# Side-chain replacements in a minibinder against a DRBM domain-containing protein

The binder covered a surface formed by the target's β-strands, an adjoining helix and nearby loops, where hydrophobic side chains lay among charged groups and exposed backbone. The target was a DRBM domain-containing protein from Euteleosteomorpha, possibly a single domain of it. None of the binders was made or assayed; all structures and effects on binding were predictions.

Target sequence: MLAKLQSLSGSSEITWMPKPSVRFENLRNSSAEKITLLRRNPLSIPNTDYIQMMLELSKEQGFEVTYFDIDELTVNGQYQCLAELSTSPVTVCHGTGITCSNAHNDAAHSALQYIKIMAAIK

Starting binder: SSKFSKLMSRFKRYYSILKSLFKSPFSGGNKKVIQEFIEALKKFLKIFEEDDDDDDDDDDVEELLEMYQEMQTIFFKMLRKKQ

This is the structural model for those sequences.
Amino acid sequence: MLAKLQSLSGSSEITWMPKPSVRFENLRNSSAEKITLLRRNPLSIPNTDYIQMMLELSKEQGFEVTYFDIDELTVNGQYQCLAELSTSPVTVCHGTGITCSNAHNDAAHSALQYIKIMAAIK
Amino acid sequence: SSKFSKLMSRFKRYYSILKSLFKSPFSGGNKKVIQEFIEALKKFLKIFEEDDDDDDDDDDVEELLEMYQEMQTIFFKMLRKKQ
């Protein structure tokens, strides 16, 4: 029901609804602000908050982002995680860092690069 | 495009070798090789992400992206299996 959907929009307790799934064709064809900026701008600027950039893109485009910490260090002794995006097909990106937060940011960076390239091809 | 085509040929060969190594259970020694290959693919994806050159073959770029996703999925399955 529409009323149920509206009541859930401001809640962190959305547990019964399936994850939204966003096709890459929708990302390629979108003229919205964040995906347009992503296509236009390089993703090589140091100390950029890619987690925030990913959050903004996910809200604009309607997919979800989840970070899963991996309880094993890399061979180089860094933290590692997996970012999972509810695109169709699902996007999975590995991240590493000297902290868990840095690992999330690295995963978000790689996921943004992947989306940018996918949104450019046709 | 011929430069990109040669690069894709090398990645396809290396990718095939790595895929065959993961058909059976194996030790942690292969984790380093997979991680290094994922890092190499990330470097090339960064090049394509920053390059405004329209000469690239879309089929080749799509194939690179498929290899990237498949290798990361295999790597993540290996890591999650040990947890």
């Amino acid at each position: 029901m529409l009323a149920k959907l509206q009541s859930l929009s401001g809640s962190s307790e959305i547990t019964w609804m399936p994850k939204p799934s966003v096709r890459f064709e929708n990302l390629r064809n979108s003229s919205a602000e964040k995906i347009t900026l992503l296509r236009r701008n390089p993703l090589s600027i140091p100390n950029t908050d890619y987690i925030q950039m990913m959050l903004e893109l996910s809200k604009e485009q309607g997919f979800e982002v989840t970070y899963f910490d991996i309880d094993e260090l890399t061979v180089n002794g860094q933290y590692q995680c997996l970012a999972e995006l509810s695109t169709s097909p699902v996007t999975v990106c590995h991240g590493t860092g000297i902290t868990c937060s840095n690992a999330h940011n690295d995963a978000a960076h790689s996921a943004l690069q992947y989306i940018k390239i996918m949104a450019a091809i046709k | 495009s011929s430069k990109f085509s040669k690069l894709m040929s090398r990645f396809k060969r290396y990718y095939s070798i790595l895929k065959s190594l993961f058909k059976s259970p194996f030790s942690g020694g292969n984790k380093k090789v997979i991680q290094e290959f994922i890092e190499a693919l990330k470097k090339f994806l960064k090049i394509f992400e920053e390059d405004d050159d329209d000469d690239d073959d879309d089929d080749d770029v799509e194939e690179l992206l498929e290899m990237y996703q498949e290798m990361q999925t295999i790597f993540f399955k290996m890591l999650r299996k040990k947890q």

The 83-residue binder met the target through its second and third helices. At each step, a script made replacements in the best design so far, called the reference, and the variant was compared with it.

## Step 1: E49W/Y68P

E49W/Y68P was predicted to diminish binding sharply. Binder Glu49, in helix 2, had formed a salt bridge with target Lys116 and a hydrogen bond to the Leu43 backbone. Binder Tyr68, in helix 3, had rested against target Cys93 and Tyr114. The variant could not be placed reliably. Tryptophan lacks the charge and proline disrupts helices, so either could have been responsible.

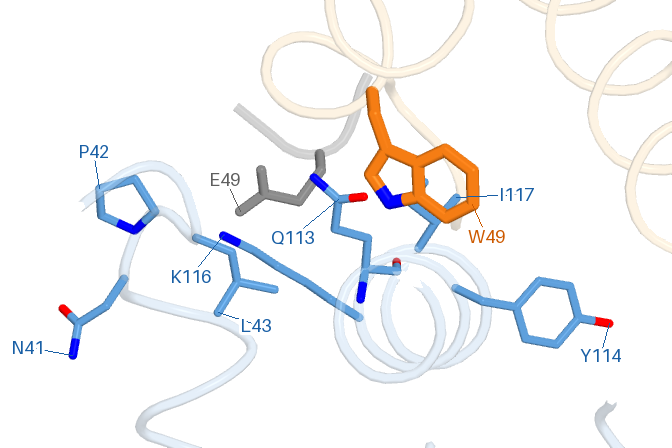
E49W, overlaid on the earlier pose, is shown with target Leu43, Gln113, Lys116 and Ile117 (old side chain gray, new orange, target residues blue). The close-ups each come from a single predicted structure, whose polar contacts are dashed; the text follows the consensus of the predictions, so the two can differ.

## Step 2: S20E/E66L

With S20E/E66L the modelled interaction got stronger, and the variant became the reference. Neither binder position, 20 in helix 1 or 66 in helix 3, touched the target consistently before or after. The contacts therefore left the gain unexplained.

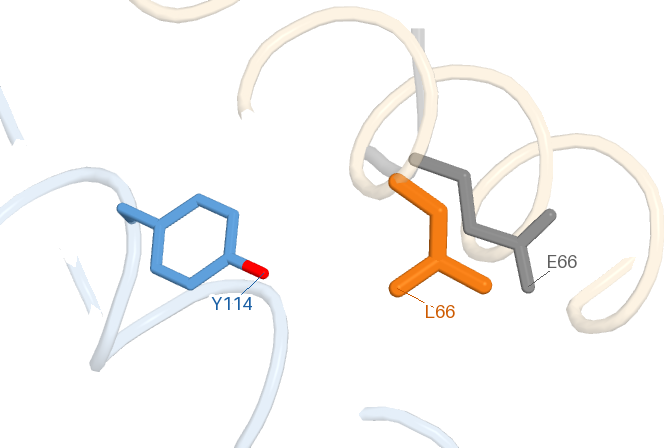
E66L is shown with target Tyr114.

## Step 3: K32F/Q69R/F76I

K32F/Q69R/F76I made the design much less likely to bind, by the model. Binder Lys32 had touched target Val75. In helix 3, Gln69 had hydrogen-bonded to the target's Val92 backbone while lying against Thr91 and Tyr114, and Phe76 had contacted target Leu82. No dependable complex emerged. A bulky cation at 69 or the missing ring at 76 may have spoiled the fit.

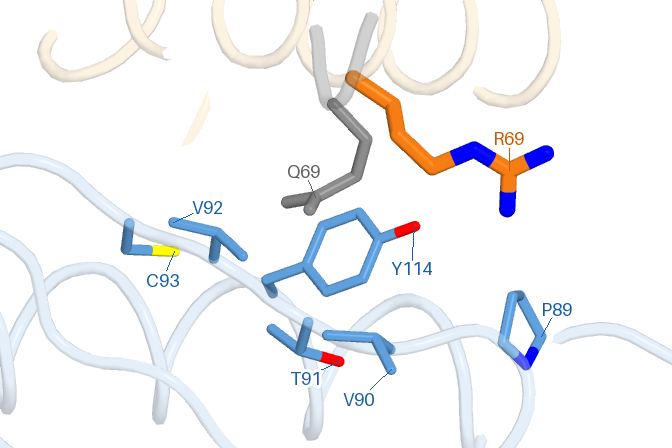
Q69R is shown with target Thr91, Val92 and Tyr114.

## Step 4: R13K/Q72Y/T73V

R13K/Q72Y/T73V was predicted to bind better and was carried forward. In helix 3, binder Gln72 had hydrogen-bonded to the backbone of target Val92 and His94; tyrosine gave up those bonds and lay against Val92, Cys93 and His94. Binder Val73 only grazed target Val90 and Val92, and position 13 stayed out of contact.

Elsewhere, binder Phe26 reached target Ile70 and Glu72, and binder Lys31 bonded to the target's Leu73 backbone, while binder Leu45, Tyr68 and Phe75 lost contacts. A less polar face toward the strands may have helped, although no replacement was isolated.

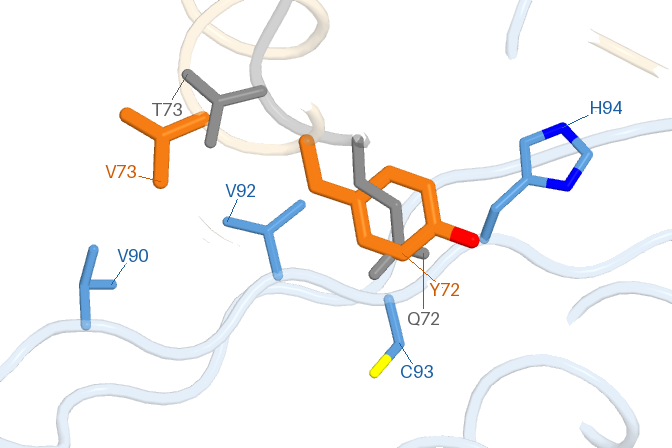
Q72Y and T73V are shown with target Val90, Val92, Cys93 and His94.

## Step 5: K31M/I38L/V61T

The modelled interaction got far weaker with K31M/I38L/V61T. Binder Lys31, in helix 2, had bonded to the target's Leu73 backbone and touched Thr74 and Val75; methionine met only Glu72. Binder Leu38 kept isoleucine's contact with target His94. In helix 3, Val61 had brushed target Ile117 and Ile121, and threonine brushed only Ile117. Its hydroxyl may have suited this hydrophobic patch poorly.

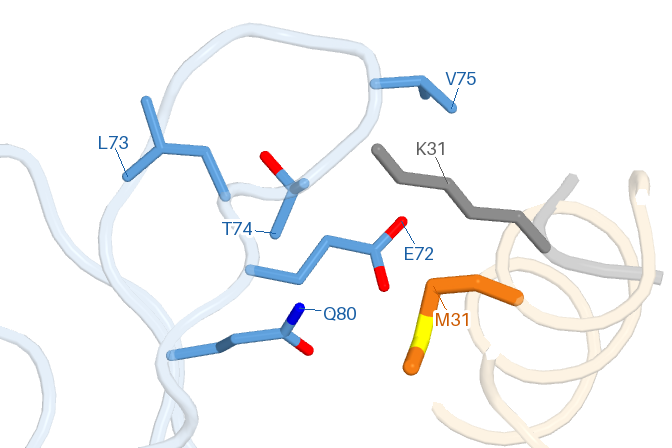
K31M is shown with target Glu72, Leu73, Thr74 and Val75.

## Step 6: Q35N/E49F

Q35N/E49F was predicted to bind much worse. In helix 2, the shorter Asn35 traded a hydrogen bond to the target's Val75 backbone for bonds to the Leu73 backbone and Gln80. Binder Phe49 touched only target Ile117, giving up the Lys116 salt bridge and Leu43 bond. Binder Phe26 also left the target. The new polar contacts apparently did not offset these losses.

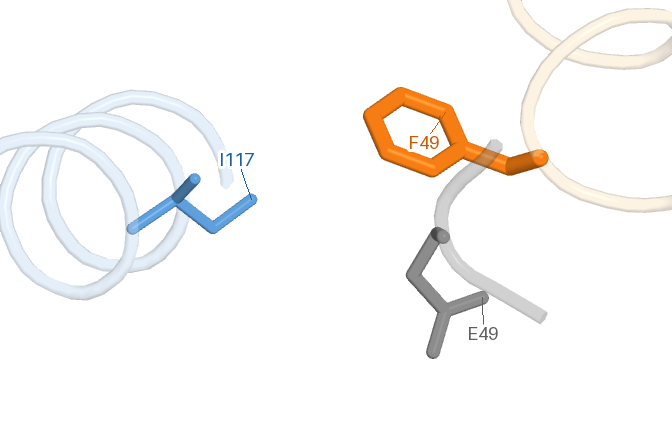
E49F is shown with target Ile117, the old binder overlaid on the new pose.

## Step 7: F26Y/K31L/R80L

After F26Y/K31L/R80L, binding was far less likely, by the model. Binder Phe26, in a loop, had lain on target Ile70 and Glu72, binder Lys31 had engaged the target loop from Leu73 to Val75, and binder Arg80 had skimmed target Phe68. The variant's placement was too uncertain to read new contacts, and the cause remained unresolved.

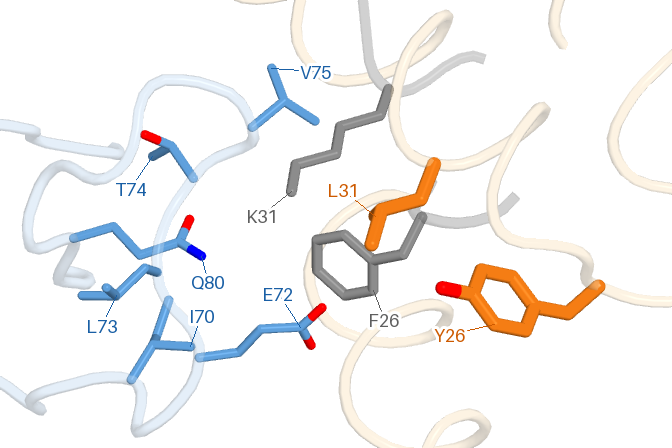
K31L and F26Y are shown with target Ile70, Glu72, Leu73, Thr74 and Val75.

## Step 8: I38L/R80K

I38L/R80K left predicted binding about the same, and the reference was kept. Binder Leu38 again contacted target His94, while Lys80 lost arginine's faint contact with target Phe68. Binder Gln83 gained bonds to the backbone of target Asp69 and Asp71, whereas binder Lys42 lost its bond to target His94. Both conservative replacements seemed tolerable, making I38L an unlikely sole cause in step 5.

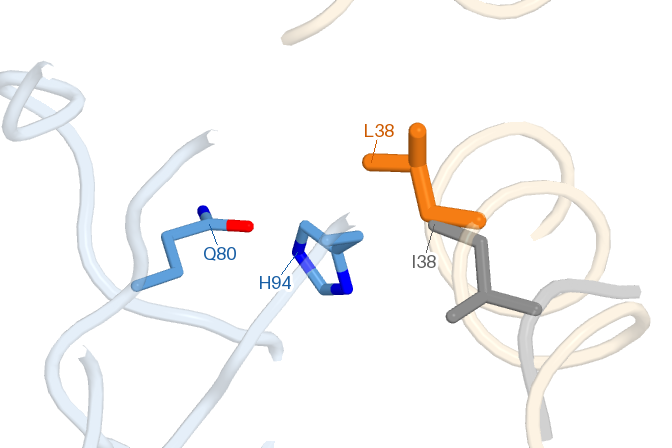
I38L is shown with target Gln80 and His94.

## Step 9: G29E/E49F/Q69N

G29E/E49F/Q69N was predicted to diminish binding. Binder position 29 remained out of contact. Phe49 lay against target Gln113 and Ile117 but could reproduce neither of glutamate's polar interactions, a plausible source of the decline. Binder Asn69 kept the bond to the target's Val92 backbone and added one to Val90, while binder Lys31 lost its backbone bond.

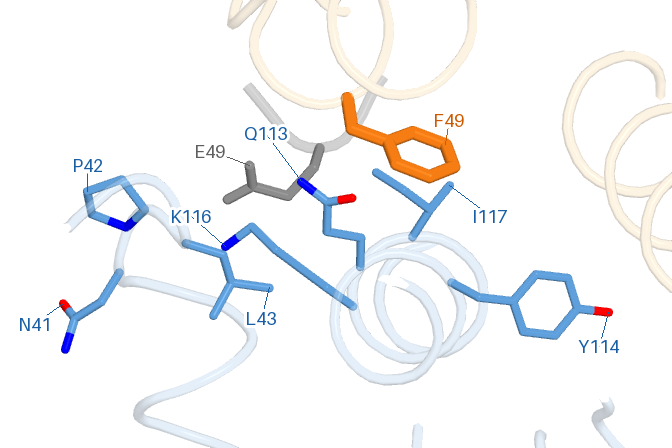
E49F is shown with target Leu43, Gln113, Lys116 and Ile117.

## Step 10: F26W/L79F

F26W/L79F weakened the modelled interaction. Binder Trp26 retained target Ile70 and Glu72 and also reached Gln80. In helix 3, Leu79 had contacted target Ile70 and Leu82, and phenylalanine added Phe68 and Asp69. The wider contacts did not explain the result, though the larger rings may have fitted less comfortably.

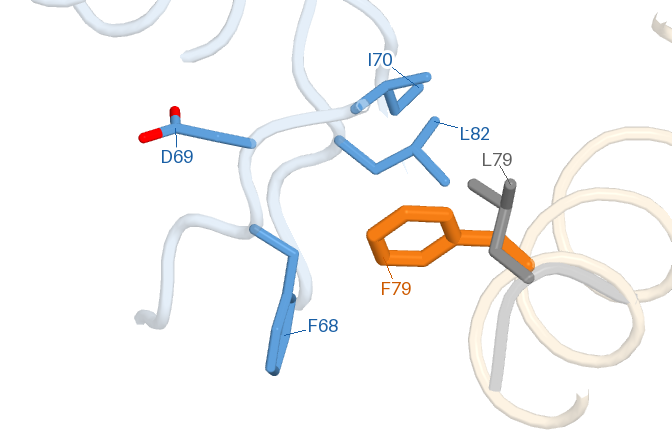
L79F is shown with target Phe68, Asp69, Ile70 and Leu82.

## Step 11: K42R/L79D/R80N

Predicted binding fell steeply with K42R/L79D/R80N. In helix 2, Arg42 preserved lysine's salt bridge with target Asp106 and touched Ser110, but lost the bond to the His94 backbone. Binder Asp79 kept target Ile70 and lost Leu82, and Asn80 made no lasting contact. A carboxylate beside these hydrophobic strand-face residues was probably costly, although its share could not be separated.

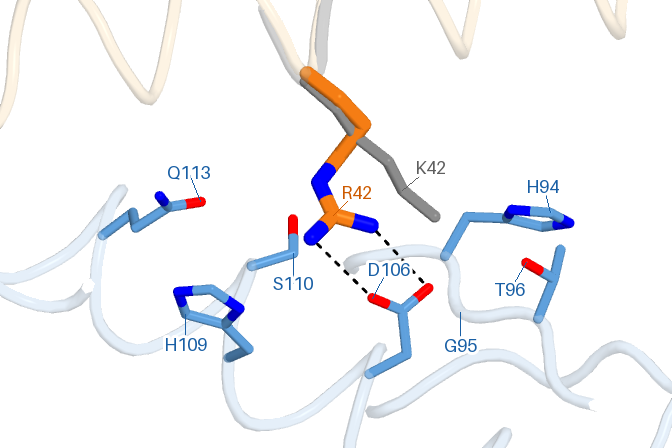
K42R is shown with target His94, Asp106 and Ser110.

## Step 12: E49F/M71V

The E49F/M71V variant was much less likely to bind, by the model, and had no reliable placement. Binder Met71, in helix 3, had made no consistent target contact, whereas Glu49 had linked target Leu43 and Lys116. Losing the glutamate was again the likelier explanation, though valine could also have destabilized the helix.

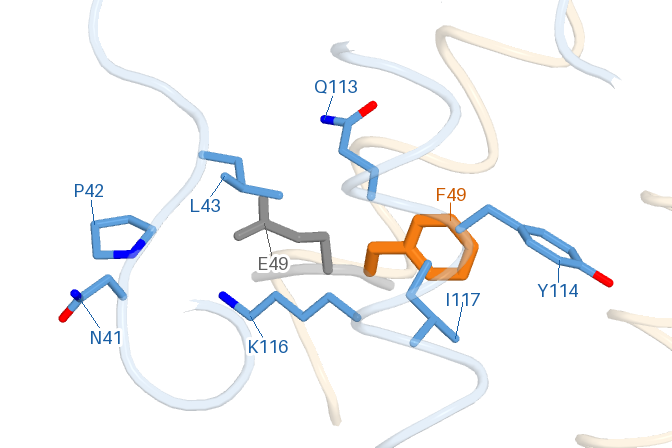
E49F, overlaid on the earlier pose, is shown with target Leu43, Gln113, Lys116 and Ile117.

## Step 13: K46M/E49W/Y72A

K46M/E49W/Y72A was predicted to bind far worse. Binder position 46 exchanged a glancing contact with target Gln113 for one with His109. Trp49 touched target Gln113 and Ile117 without the salt bridge, and Ala72 reached only target Val92. The binder shifted, gaining bonds to target Gln80 and Ser110 but losing its Phe26 contacts and Lys31 backbone bond. Both helices may have lost support.

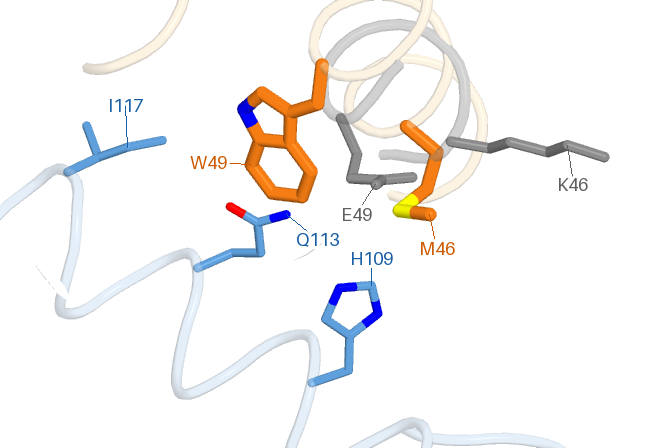
E49W and K46M are shown with target His109, Gln113 and Ile117, the old binder overlaid on the new pose.

## Step 14: Q35N/F76N

With Q35N/F76N the modelled interaction got much weaker. Binder Gln35 had bonded to the target's Val75 backbone, and Phe76 had spread across target Phe68, Leu82, Glu84 and Val92. The variant yielded no trustworthy complex. A small amide probably could not cover that largely hydrophobic patch, though Q35N may also have contributed.

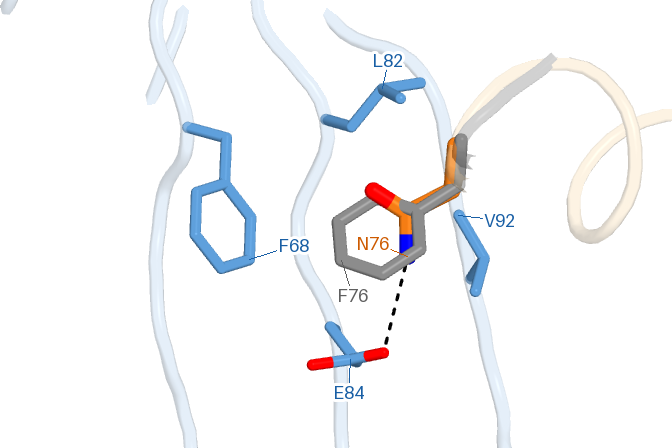
F76N is shown with target Phe68, Leu82, Glu84 and Val92.

## Step 15: F26K/F76Q

F26K/F76Q was predicted to diminish binding greatly, and the binder's position became uncertain. The replacements removed the ring lying on target Ile70 and Glu72 and the ring covering the patch around target Leu82. Flexible polar side chains presumably made poor substitutes at one or both sites.

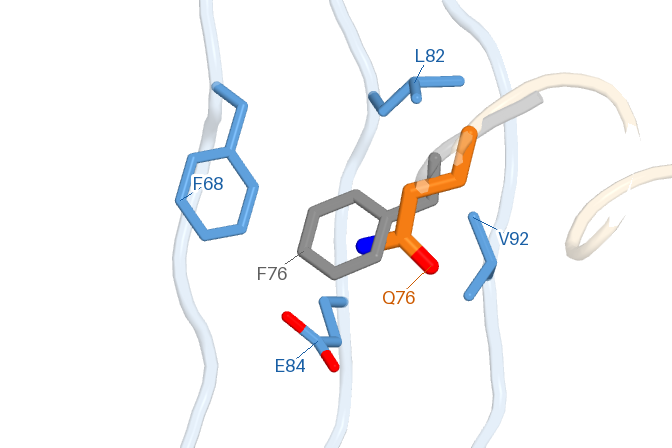
F76Q is shown with target Phe68, Leu82, Glu84 and Val92.

## Step 16: A40S/Y72L

A40S/Y72L was predicted to boost binding and became the reference. Binder position 40, in helix 2, had no regular target contact before or after. Leu72 touched only target Val92, whereas tyrosine had also reached Cys93 and His94. The ring was thus dispensable. Leucine may have fitted more easily, but the contacts alone did not explain the gain, and A40S was not tested separately.

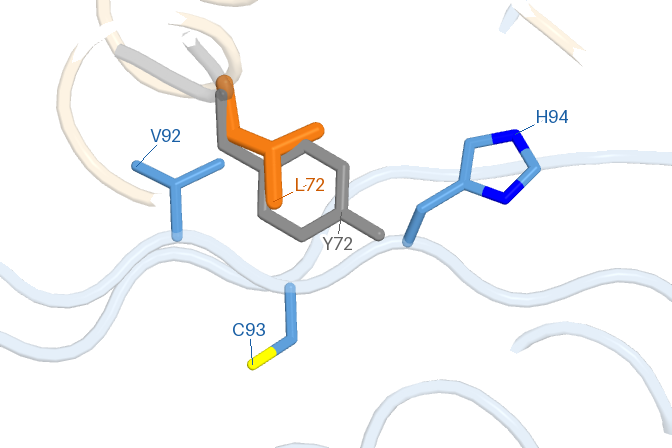
Y72L is shown with target Val92, Cys93 and His94.

## Step 17: K31M/Q69N

K31M/Q69N left the modelled interaction essentially unchanged and was not adopted. Binder Met31 lost the bond to the target's Leu73 backbone and merely brushed Glu72 and Gln80. Binder Asn69 bonded to the backbone of target Val90 as well as Val92, keeping Tyr114 but losing Thr91. Either both replacements were tolerated or their effects cancelled. Tolerance would point toward V61T in step 5 and E49F in step 9, although those steps used an earlier reference.

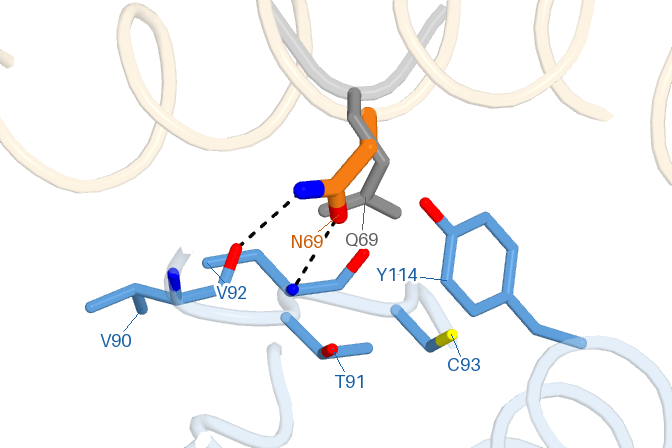
Q69N is shown with target Val90, Thr91, Val92 and Tyr114.

## The resulting design

The best design came from step 16 and differed from the start by R13K/S20E/A40S/E66L/Q72L/T73V. It was predicted to bind far better than the start, with a confidently modelled interface in which binder Leu66 now touched target Met118.

Final binder: SSKFSKLMSRFKKYYSILKELFKSPFSGGNKKVIQEFIESLKKFLKIFEEDDDDDDDDDDVEELLLMYQEMLVIFFKMLRKKQ

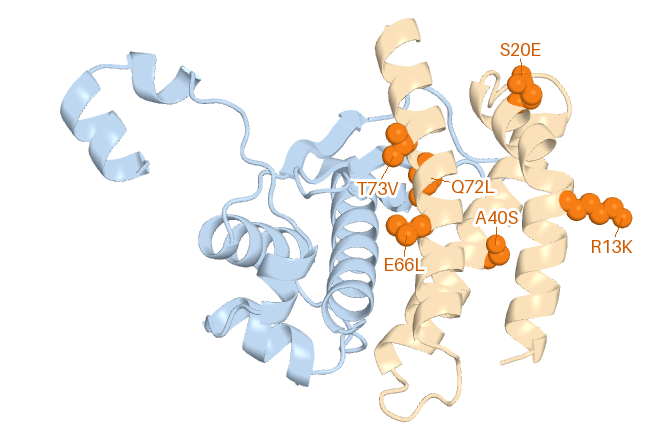
The whole final complex is shown with the target in pale blue, the binder in pale orange and side chains that differ from the start as orange spheres.

## What the target wanted from a binder

Because replacements always came in groups, preferences at single positions remained inferences. On the target's strands, the predictions favored hydrophobic coverage: binder Phe76 over target Phe68, Leu82 and Val92, binder Phe75 and Leu79 against target Ile70 and Leu82, and binder Leu72 and Val73 on target Val92. Binder Phe26 added a ring beside target Ile70. Along the target's helix, binder Leu45, Phe48, Val61, Leu65 and Leu66 covered the stretch around Tyr114, Ile117, Met118 and Ile121.

The predictions also favored well-placed polar groups. The clearest was binder Glu49, pairing with target Lys116 and the Leu43 backbone; every variant with an aromatic residue there was predicted to bind worse. The best design also kept Lys42 opposite target Asp106, Gln35 at the target's Val75 backbone, and an amide at 69 for the target's Val92 backbone, where asparagine appeared acceptable too. The backbone bond from binder Lys31 seemed less essential.

The predictions argued against replacing Glu49 or Phe76, placing a charge at 79 or a proline within helix 3, and enlarging 26 and 79 together. Touching more of the target did not by itself improve predicted binding.